# Shaping a minibinder for a DUF4188 protein

The target is a bacterial DUF4188 domain-containing protein.

Target sequence: MAKINKNRITSVADKDFVVFLIGMRINNWFAIHHWLPVFLAMGKMLPELYKNPDLGFKSYEMGFGRTIILIQYWENTDKLIAYAKAKDSEHLPAWKAFNKAAMKTSAVGIWHETYVIDKSKTENIYVNMPPFGFGKVGEIQPAQGKRNSAAQRLGE

Starting binder: DERERRRLRRAARIAERILRDFFEEIEDDGDDRRISESFLEPFLSHFAPRDPVFSVVYAIFRRFAR

Backbone model:
């Protein structure tokens, strides 16, 4: 069980990075043969990413309702794109089938968004939080002094 | 009601086949399975008490994840 840091902290980026949002929506719950393999495929990729830090993957967070969001932190776009290309050429037919199934049926939806982040244009704050989000990636610092406010952390 | 029960029984058969194949395919090298389950379990457990389909899927998932 993750321990809560009771301090007011911020996570400082030492480099530009990428936030990659990817997910799926289950449009028809009874269409298990369409959505369950896709959901399982999303989970199946995570061990490789965590075991191979040279791939550029840093961490993820998951959110859900009927729409599942996986928030991924990546080192840069080149590594993210290289991984996506390698995945297309390897034994992850479920991911290819996911893309094709979404074109054939409305039972499952897919989506992704890519954001390239200038490290000088970000800020974050964590209070009474376990390691979470970019707090699992950057360097943890006290959110005080020159890091006390959101404007200060953004360099305004 | 009887139509709903038939749908749930079919859903259970489909889920069991898919989950069996998944757990047979995933490496039983502790970390791979555990990492995948840390992504999969929270979603299923959250919706299990809210929907009969997810309840069935989660119950089957729990059996294989042990």
């Amino acid at each position: 069980m993750a321990k809560i840091n009771k301090n007011r902290i911020t996570s400082v980026a030492d480099k530009d990075f990428v936030v990659f949002l990817i997910g799926m929506r289950i449009n028809n719950w009874f269409a298990i043969h369409h959505w369950l393999p896709v959901f399982l495929a999303m989970g199946k990729m995570l061990p490789e990413l965590y075991k191979n830090p040279d791939l550029g993957f840093k961490s993820y967070e998951m959110g859900f309702g009927r729409t599942i969001i996986l928030i991924q932190y990546w080192e840069n776009t080149d590594k993210l794109i290289a991984y996506a290309k390698a995945k297309d050429s390897e034994h992850l037919p479920a991911w290819k089938a996911f893309n094709k199934a979404a074109m054939k049926t409305s039972a499952v939806g897919i989506w992704h968004e890519t954001y390239v982040i200038d490290k000088s244009k970000t800020e974050n704050i964590y209070v009474n939080m376990p390691p979470f989000g970019f707090g699992k990636v950057g360097e943890i610092q006290p959110a005080q002094g020159k890091r006390n406010s959101a404007a200060q952390r953004l360099g305004e | 009601d009887e139509r709903e029960r038939r749908r749930l029984r079919r859903a259970a058969r489909i889920a069991e086949r898919i989950l069996r194949d998944f757990f047979e395919e995933i490496e039983d090298d502790g970390d791979d399975r555990r990492i995948s389950e840390s992504f999969l379990e929270p979603f299923l457990s959250h919706f299990a008490p809210r929907d009969p389909v997810f309840s069935v899927v989660y119950a089957i998932f729990r059996r294989f994840a042990r």

The structures here are modeled, so read every binding effect as a prediction rather than a measurement.

## The central face of binder helix 2

Step 1. Does L19Y/F22G/F43N leave the target bound more firmly than the starting design, our first incumbent, does?

Prediction: No, far less firmly. In the incumbent, Leu19 and Phe22 rest against target Leu40, while Phe43 sits among target Ile26, Phe39, Met62, Phe64 and Ile68. The variant cannot be placed reliably on the target. Losing two aromatic rings from an oily interface is a plausible cause.

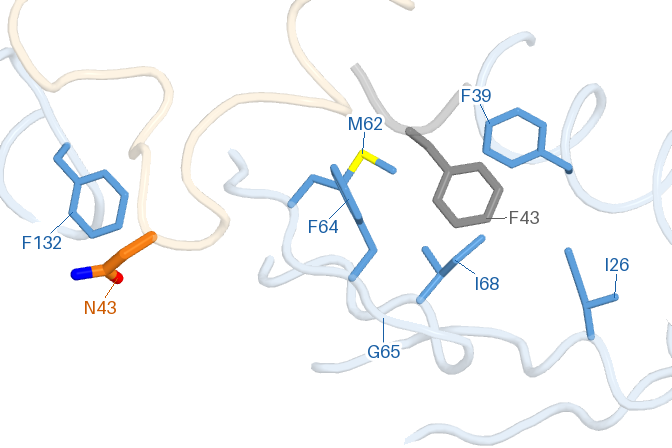
F43N laid onto the earlier pose near target Phe39, Phe64 and Ile68, with the old side chain gray, the new one orange and target residues blue. Only one of the repeated predictions is pictured each time, with dashes for its possible hydrogen bonds; a bond that most other predictions lack is treated as absent in the text.

Step 2. Does R7V/F39K/L40Q hurt or help binding?

Prediction: It hurts badly. Binder Phe39 occupies a hydrophobic patch around target Leu46, Met62 and Leu70, binder Leu40 meets target Phe39 and Leu40, and binder Arg7 touches target Phe30. No convincing complex emerges for the variant, perhaps because lysine and glutamine are costly to bury.

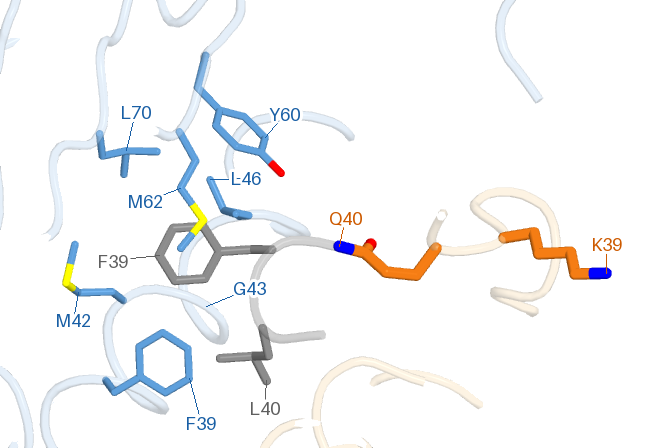
F39K/L40Q laid onto the earlier pose beside target Phe39, Leu46 and Met62.

Step 3. Does binding get worse or better with I35R/V53P?

Prediction: Worse, most likely. Binder Arg35 still reaches target Pro47 and Tyr50 but loses isoleucine's hydrophobic contact with Leu46. On helix 3, binder Pro53 keeps target Phe30 and trades Ile32 for Trp29. Either mutation could be responsible.

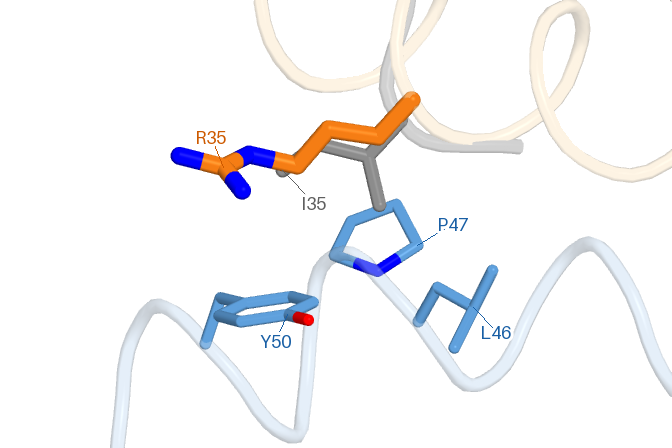
I35R beside target Leu46, Pro47 and Tyr50.

Step 4. What is the expected affinity change for F39L/D51N?

Prediction: An increase, making this the incumbent. Binder Leu39 keeps target Leu46, Met62 and Leu70 but gives up the ring's reach to Phe39, Met42 and Gly43. In the binder's loop, Asn51 only grazes target Trp29, which aspartate lay against. These reduced contacts don't explain the gain, though removing a charge beside tryptophan may help.

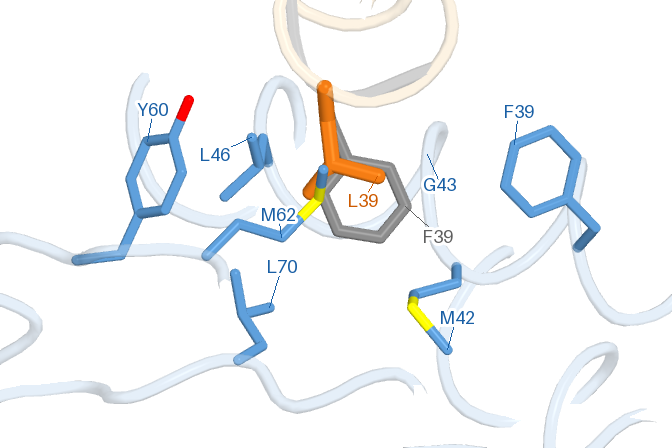
F39L among target Phe39, Leu46, Met62 and Leu70.

## The hydrophobic patch and its flanks

Step 5. Does L40F/F43M/V57Y outperform the incumbent at binding?

Prediction: No, it underperforms. Binder Phe40 adds target Leu36, but binder Met43 loses target Ile26 and Ile68. Binder Tyr57 leaves target Leu36 for Ile32, Trp35 and a hydrogen bond to the Trp29 backbone. Binder Ser36 also loses its hydrogen bond to target Gly43, so the bulkier rings may be unseating helix 2.

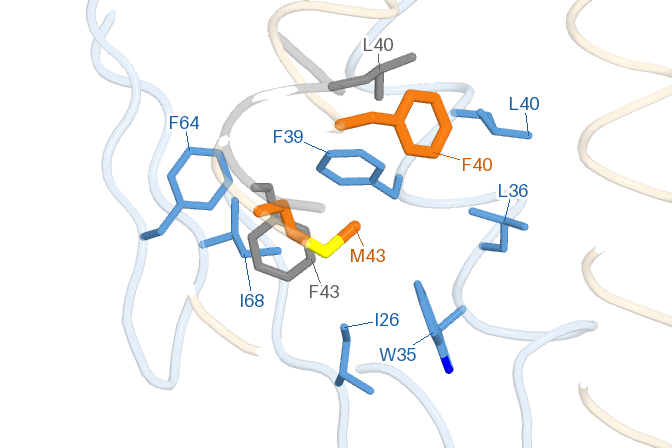
L40F/F43M near target Leu36, Phe39, Phe64 and Ile68.

Step 6. Is the target held more firmly with I18V/P42E than with the incumbent?

Prediction: No, about as firmly, and the incumbent stays. On helix 1, the smaller Val18 still reaches target Leu36 and Pro37. Binder Glu42 lies against target Phe64, which proline only brushed. Gains and losses elsewhere appear to balance.

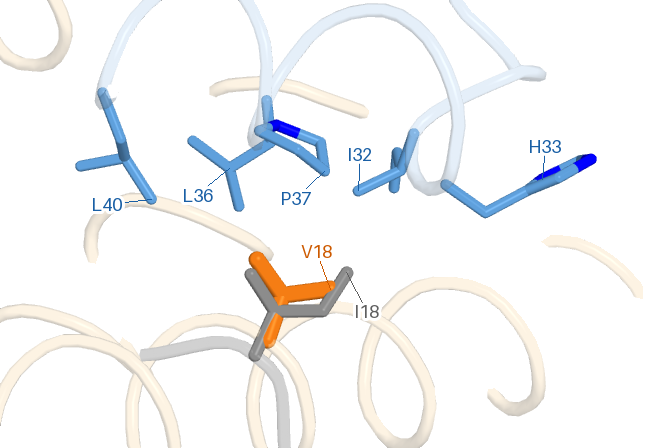
I18V beside target Leu36 and Pro37.

Step 7. Does L39F/N51K/V53I help binding or hurt it?

Prediction: Neither, so it is not kept. Binder Phe39 regains target Phe39, Met42 and Gly43, binder Lys51 leans on target Trp29, and binder Ile53 keeps valine's partners, target Phe30 and Ile32. Wider contact need not improve predicted binding, and position 39 seems to accept either leucine or phenylalanine.

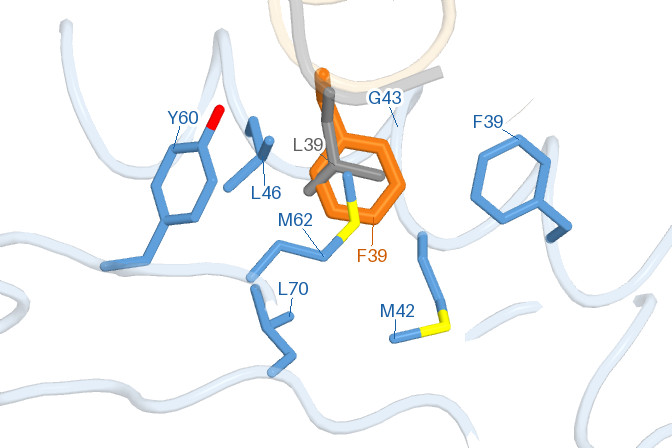
L39F among target Phe39, Met42, Gly43 and Leu46.

## The target's Trp29 loop and Lys51 edge

Step 8. Is binding better or worse with L44Y/F47L/F54M?

Prediction: Probably worse. Binder Tyr44 keeps leucine's contact with target Phe39, but binder Leu47 loses target Phe64, and binder Met54 loses target Ile26. Leucine may be too short to replace the ring at position 47, although the mutations are not tested separately.

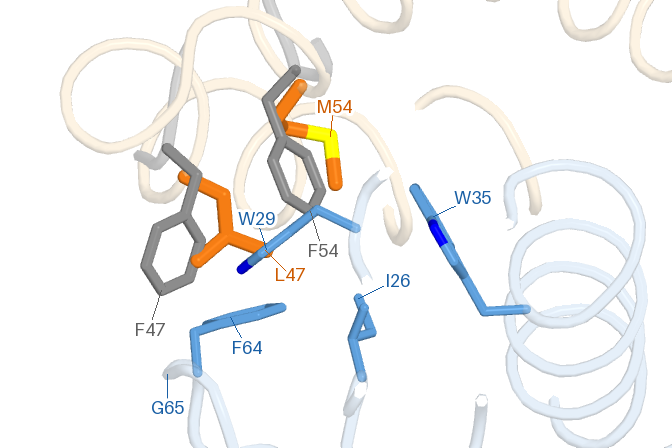
F47L/F54M near target Ile26, Trp29, Trp35 and Phe64.

Step 9. How is affinity expected to change with D32A/F47Y/F54V?

Prediction: It increases, and all three mutations carry forward. Binder Tyr47 keeps target Phe64, adds Trp29 and Ile68, and hydrogen-bonds to the Gly65 backbone. The smaller binder Val54 retains only target Trp29. Binder Ala32 gives up a salt bridge to target Lys51, which pairs with binder Asp28 instead. Tyrosine's combination of ring and hydroxyl is an appealing explanation, but its share is not isolated.

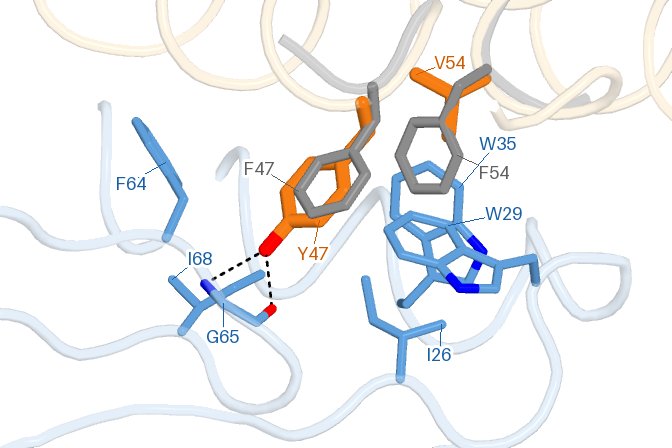
F47Y/F54V near target Trp29, Phe64, Gly65 and Ile68.

Step 10. Does D31E/H46Q/Y58L bind better than the incumbent?

Prediction: No, it falls short. Binder Asp31 touches target Pro47 and forms a salt bridge with Lys51, whereas the longer glutamate holds neither. Binder Gln46 stays against target Phe64, and binder position 58 has no lasting target contact either way. Binder Asp29 picks up target Lys51, so the contacts explain the decline only partly.

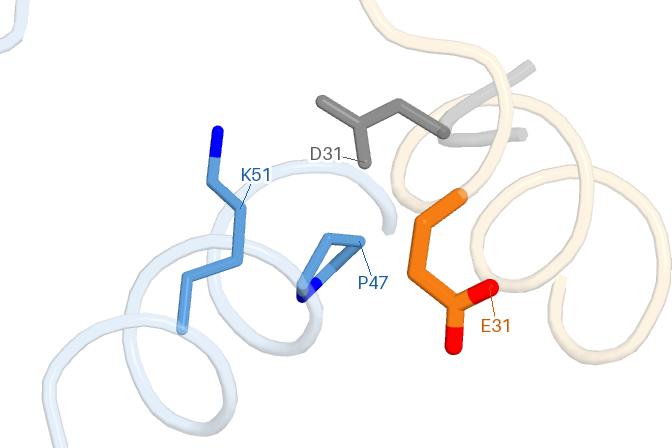
D31E beside target Pro47 and Lys51.

## Binder helix 2 and its neighboring helices

Step 11. Does S36M/F43M/V53P grip the target more firmly than the incumbent does?

Prediction: Yes, more firmly, and it becomes the incumbent. Binder Ser36 has no stable partner by now, whereas Met36 stretches across target Leu40, Gly43, Lys44 and Pro47. Binder Met43 keeps target Trp35, Phe39, Phe64 and Ile68 but loses Ile26 and Trp29, and binder Pro53 loses target Ile32. F43M and V53P each appeared in an earlier losing variant, which points toward Met36 without proving it responsible.

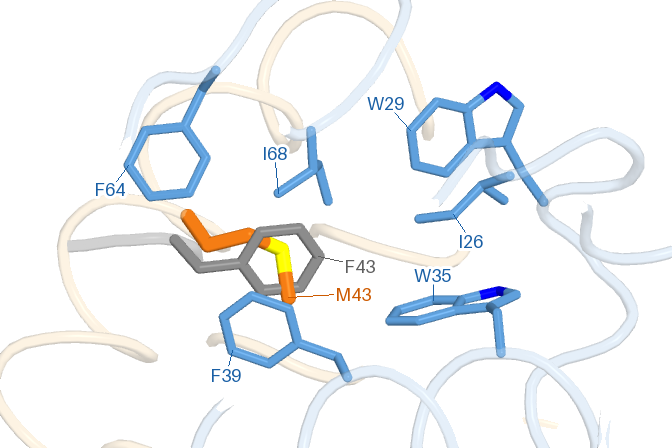
F43M among target Trp35, Phe39, Phe64 and Ile68.

Step 12. Is L8F/L39A/H46D a help or a hindrance to binding?

Prediction: A hindrance. Binder Ala39 scarcely reaches target Leu46 and Met62, probably leaving a gap where leucine sat. Binder Asp46 loses histidine's hydrogen bond to the target Phe64 backbone and most of its contact with that residue. Binder Phe8 simply inherits leucine's partner, target Phe30.

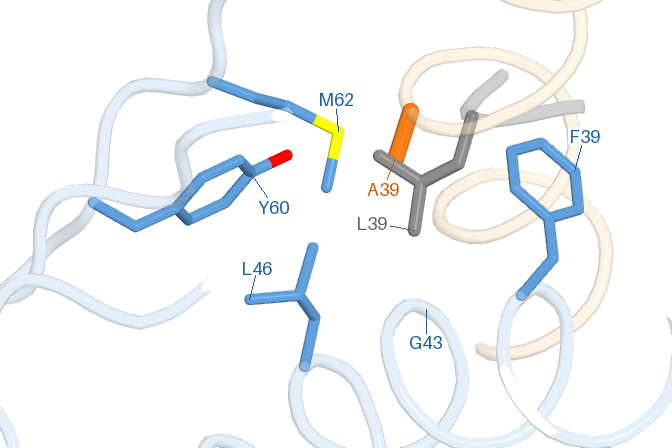
L39A near target Leu46, Tyr60 and Met62.

Step 13. Does E4A/I14K/L40Q make binding worse or better?

Prediction: Much worse, most likely. Binder Gln40 lets go of target Phe39 and Leu40, while binder Lys14 loses target Ile32 and only skims His33. Binder Glu4 hardly touched target Phe30 to begin with, so the likelier cost is putting polar side chains at two hydrophobic positions.

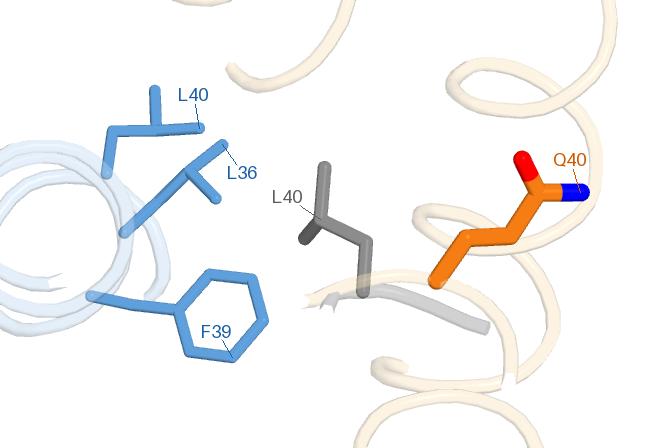
L40Q opposite target Leu36, Phe39 and Leu40.

Step 14. What affinity change should we expect from L44V/P53F/V57W?

Prediction: A large decrease. Both new rings on binder helix 3 reach less of the target than their predecessors: Phe53 loses target Trp29, and Trp57 loses target Leu36. Binder Val44 drops a marginal contact with target Trp35. Together with step 5, this suggests that large aromatics fit poorly at position 57.

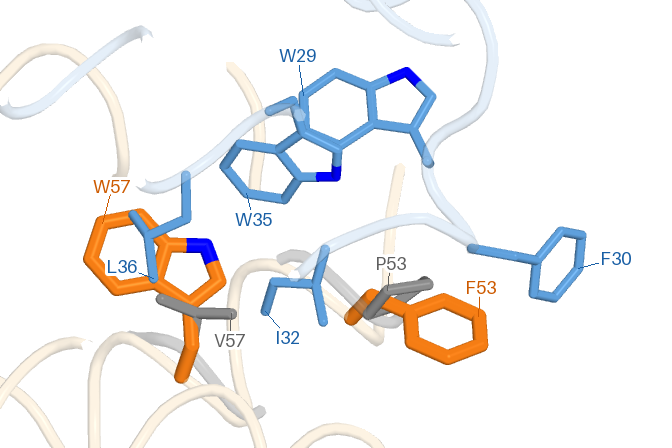
P53F/V57W near target Trp29, Phe30, Ile32 and Trp35.

Step 15. Does E25R/M36F/M43H beat the incumbent at binding?

Prediction: No, it does far worse. With no dependable placement for the variant, only the old contacts offer clues. Arginine puts a positive charge where binder Glu25 paired with target Lys44. A rigid ring at 36 may fit poorly over target Gly43, and histidine at 43 brings polarity into a largely aromatic pocket.

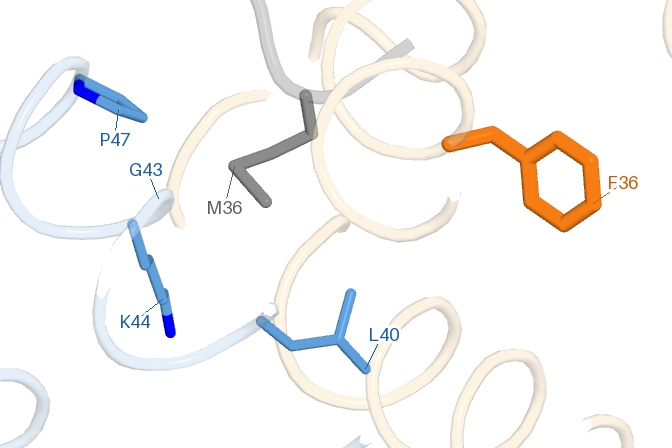
M36F laid onto the earlier pose by target Leu40, Gly43, Lys44 and Pro47.

Step 16. Does E4Q/L40H/N51T leave the target more firmly bound than the incumbent does?

Prediction: No, much less firmly. Binder His40 loses leucine's hold on target Phe39 and Leu40, and the binder shifts position. Binder Thr51 still touches target Trp29 but lacks asparagine's hydrogen bond, while binder position 4 stays peripheral. As in steps 2 and 13, a polar residue at 40 accompanies a large predicted loss.

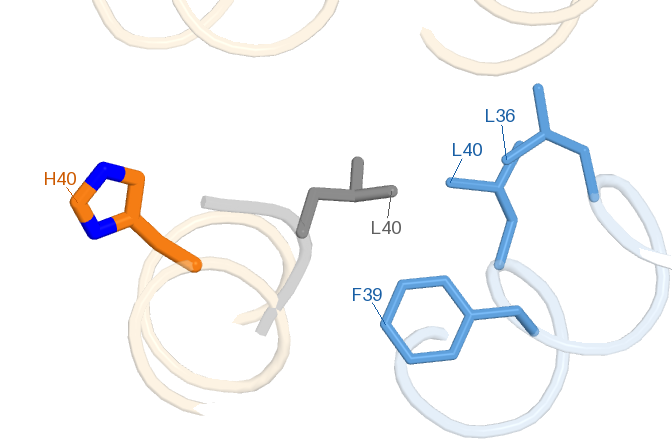
L40H opposite target Leu36, Phe39 and Leu40.

## Around target Phe64 and Phe30

Step 17. Does Y47A/F64V hurt or help the binder's hold?

Prediction: It hurts greatly. Alanine removes the ring that meets target Trp29, Phe64 and Ile68, along with the hydrogen bond to target Gly65, and the bound arrangement becomes uncertain. The binder's own Phe64, on helix 3, has no persistent target contact, but replacing it could disturb the fold.

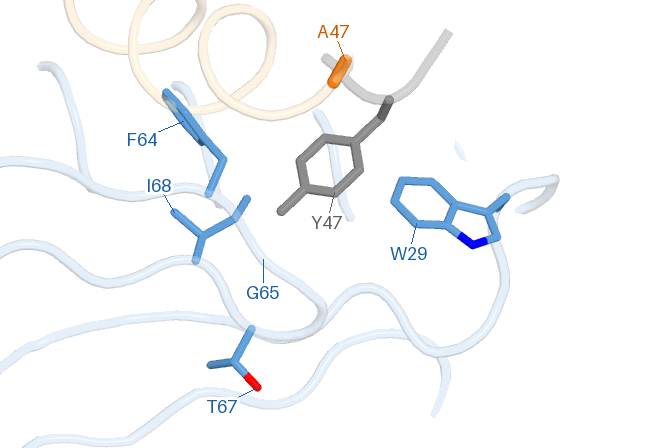
Y47A laid onto the earlier pose near target Trp29, Phe64, Gly65 and Ile68.

Step 18. Does binding improve or worsen with E4L/R7Y/F22V?

Prediction: It most likely worsens sharply. All three sites lie on binder helix 1, where Arg7 rests on target Phe30, Glu4 grazes it, and Phe22 covers target Leu40. The variant has no trustworthy pose, leaving the cause unclear, though step 1 also shrank Phe22 and fared badly.

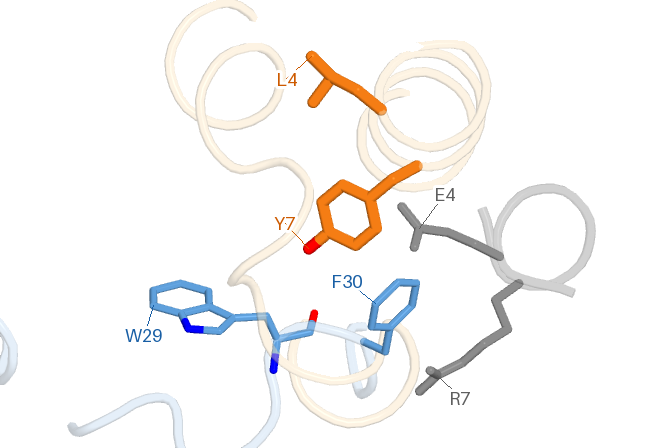
E4L/R7Y laid onto the earlier pose beside target Trp29 and Phe30.

Step 19. What is the expected affinity change for M36L/P42R/M43F?

Prediction: None to speak of, so the incumbent stays. Binder Leu36 keeps target Gly43, Lys44 and Pro47 but loses Leu40. Binder Arg42 adds a hydrogen bond to the target Met62 backbone, and binder Phe43 regains target Ile26. Lost contacts, including binder Leu39 with target Leu46, may offset those gains.

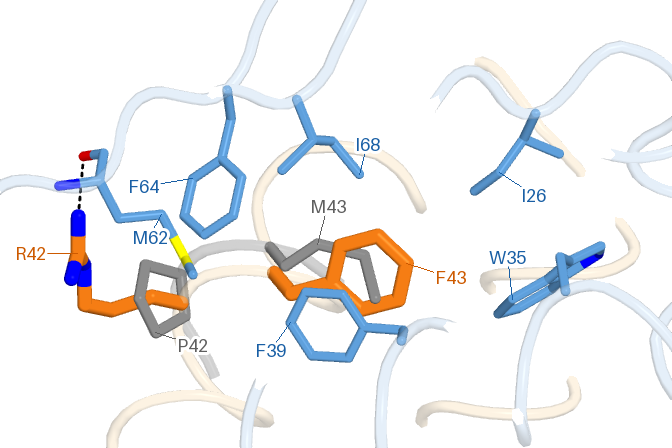
P42R/M43F near target Ile26, Phe39, Met62 and Phe64.

## The whole interface

The best design comes from step 11 and is predicted to bind far better than the start. It carries D32A/S36M/F39L/F43M/F47Y/D51N/V53P/F54V.

Final binder: DERERRRLRRAARIAERILRDFFEEIEDDGDARRIMESLLEPMLSHYAPRNPPVSVVYAIFRRFAR

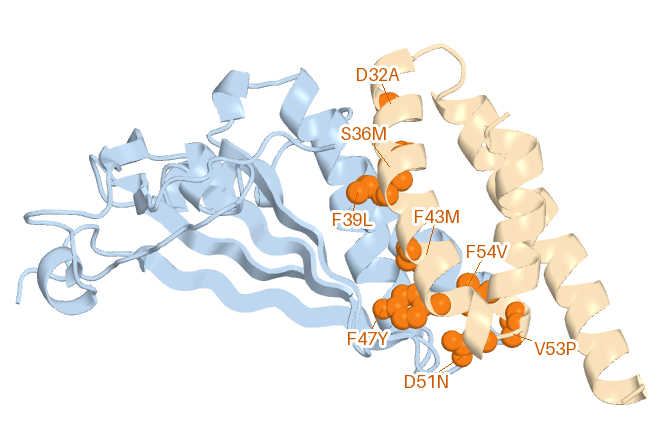
The final complex, with the target pale blue, the binder pale orange and side chains that differ from the start as orange spheres.

Because mutations came in groups, preferences at single positions are inferences. The predictions favor a hydrophobic stripe along binder helix 2: methionine or leucine at 36, leucine or phenylalanine at 39, leucine at 40, and methionine or phenylalanine at 43. At 47 they favor tyrosine, which offers both a ring and a hydrogen bond to the target Gly65 backbone.

Around that stripe, they favor keeping binder Ile14 and Phe22, with Asn51 beside target Trp29 and compact nonpolar residues at 53, 54 and 57. Acidic side chains, such as binder Glu25 and Asp29, suit target Lys44 and Lys51. The changes to avoid, on these predictions, are polar or charged residues at binder positions 39, 40 and 43, alanine at 39 or 47, and large rings at 53 and 57.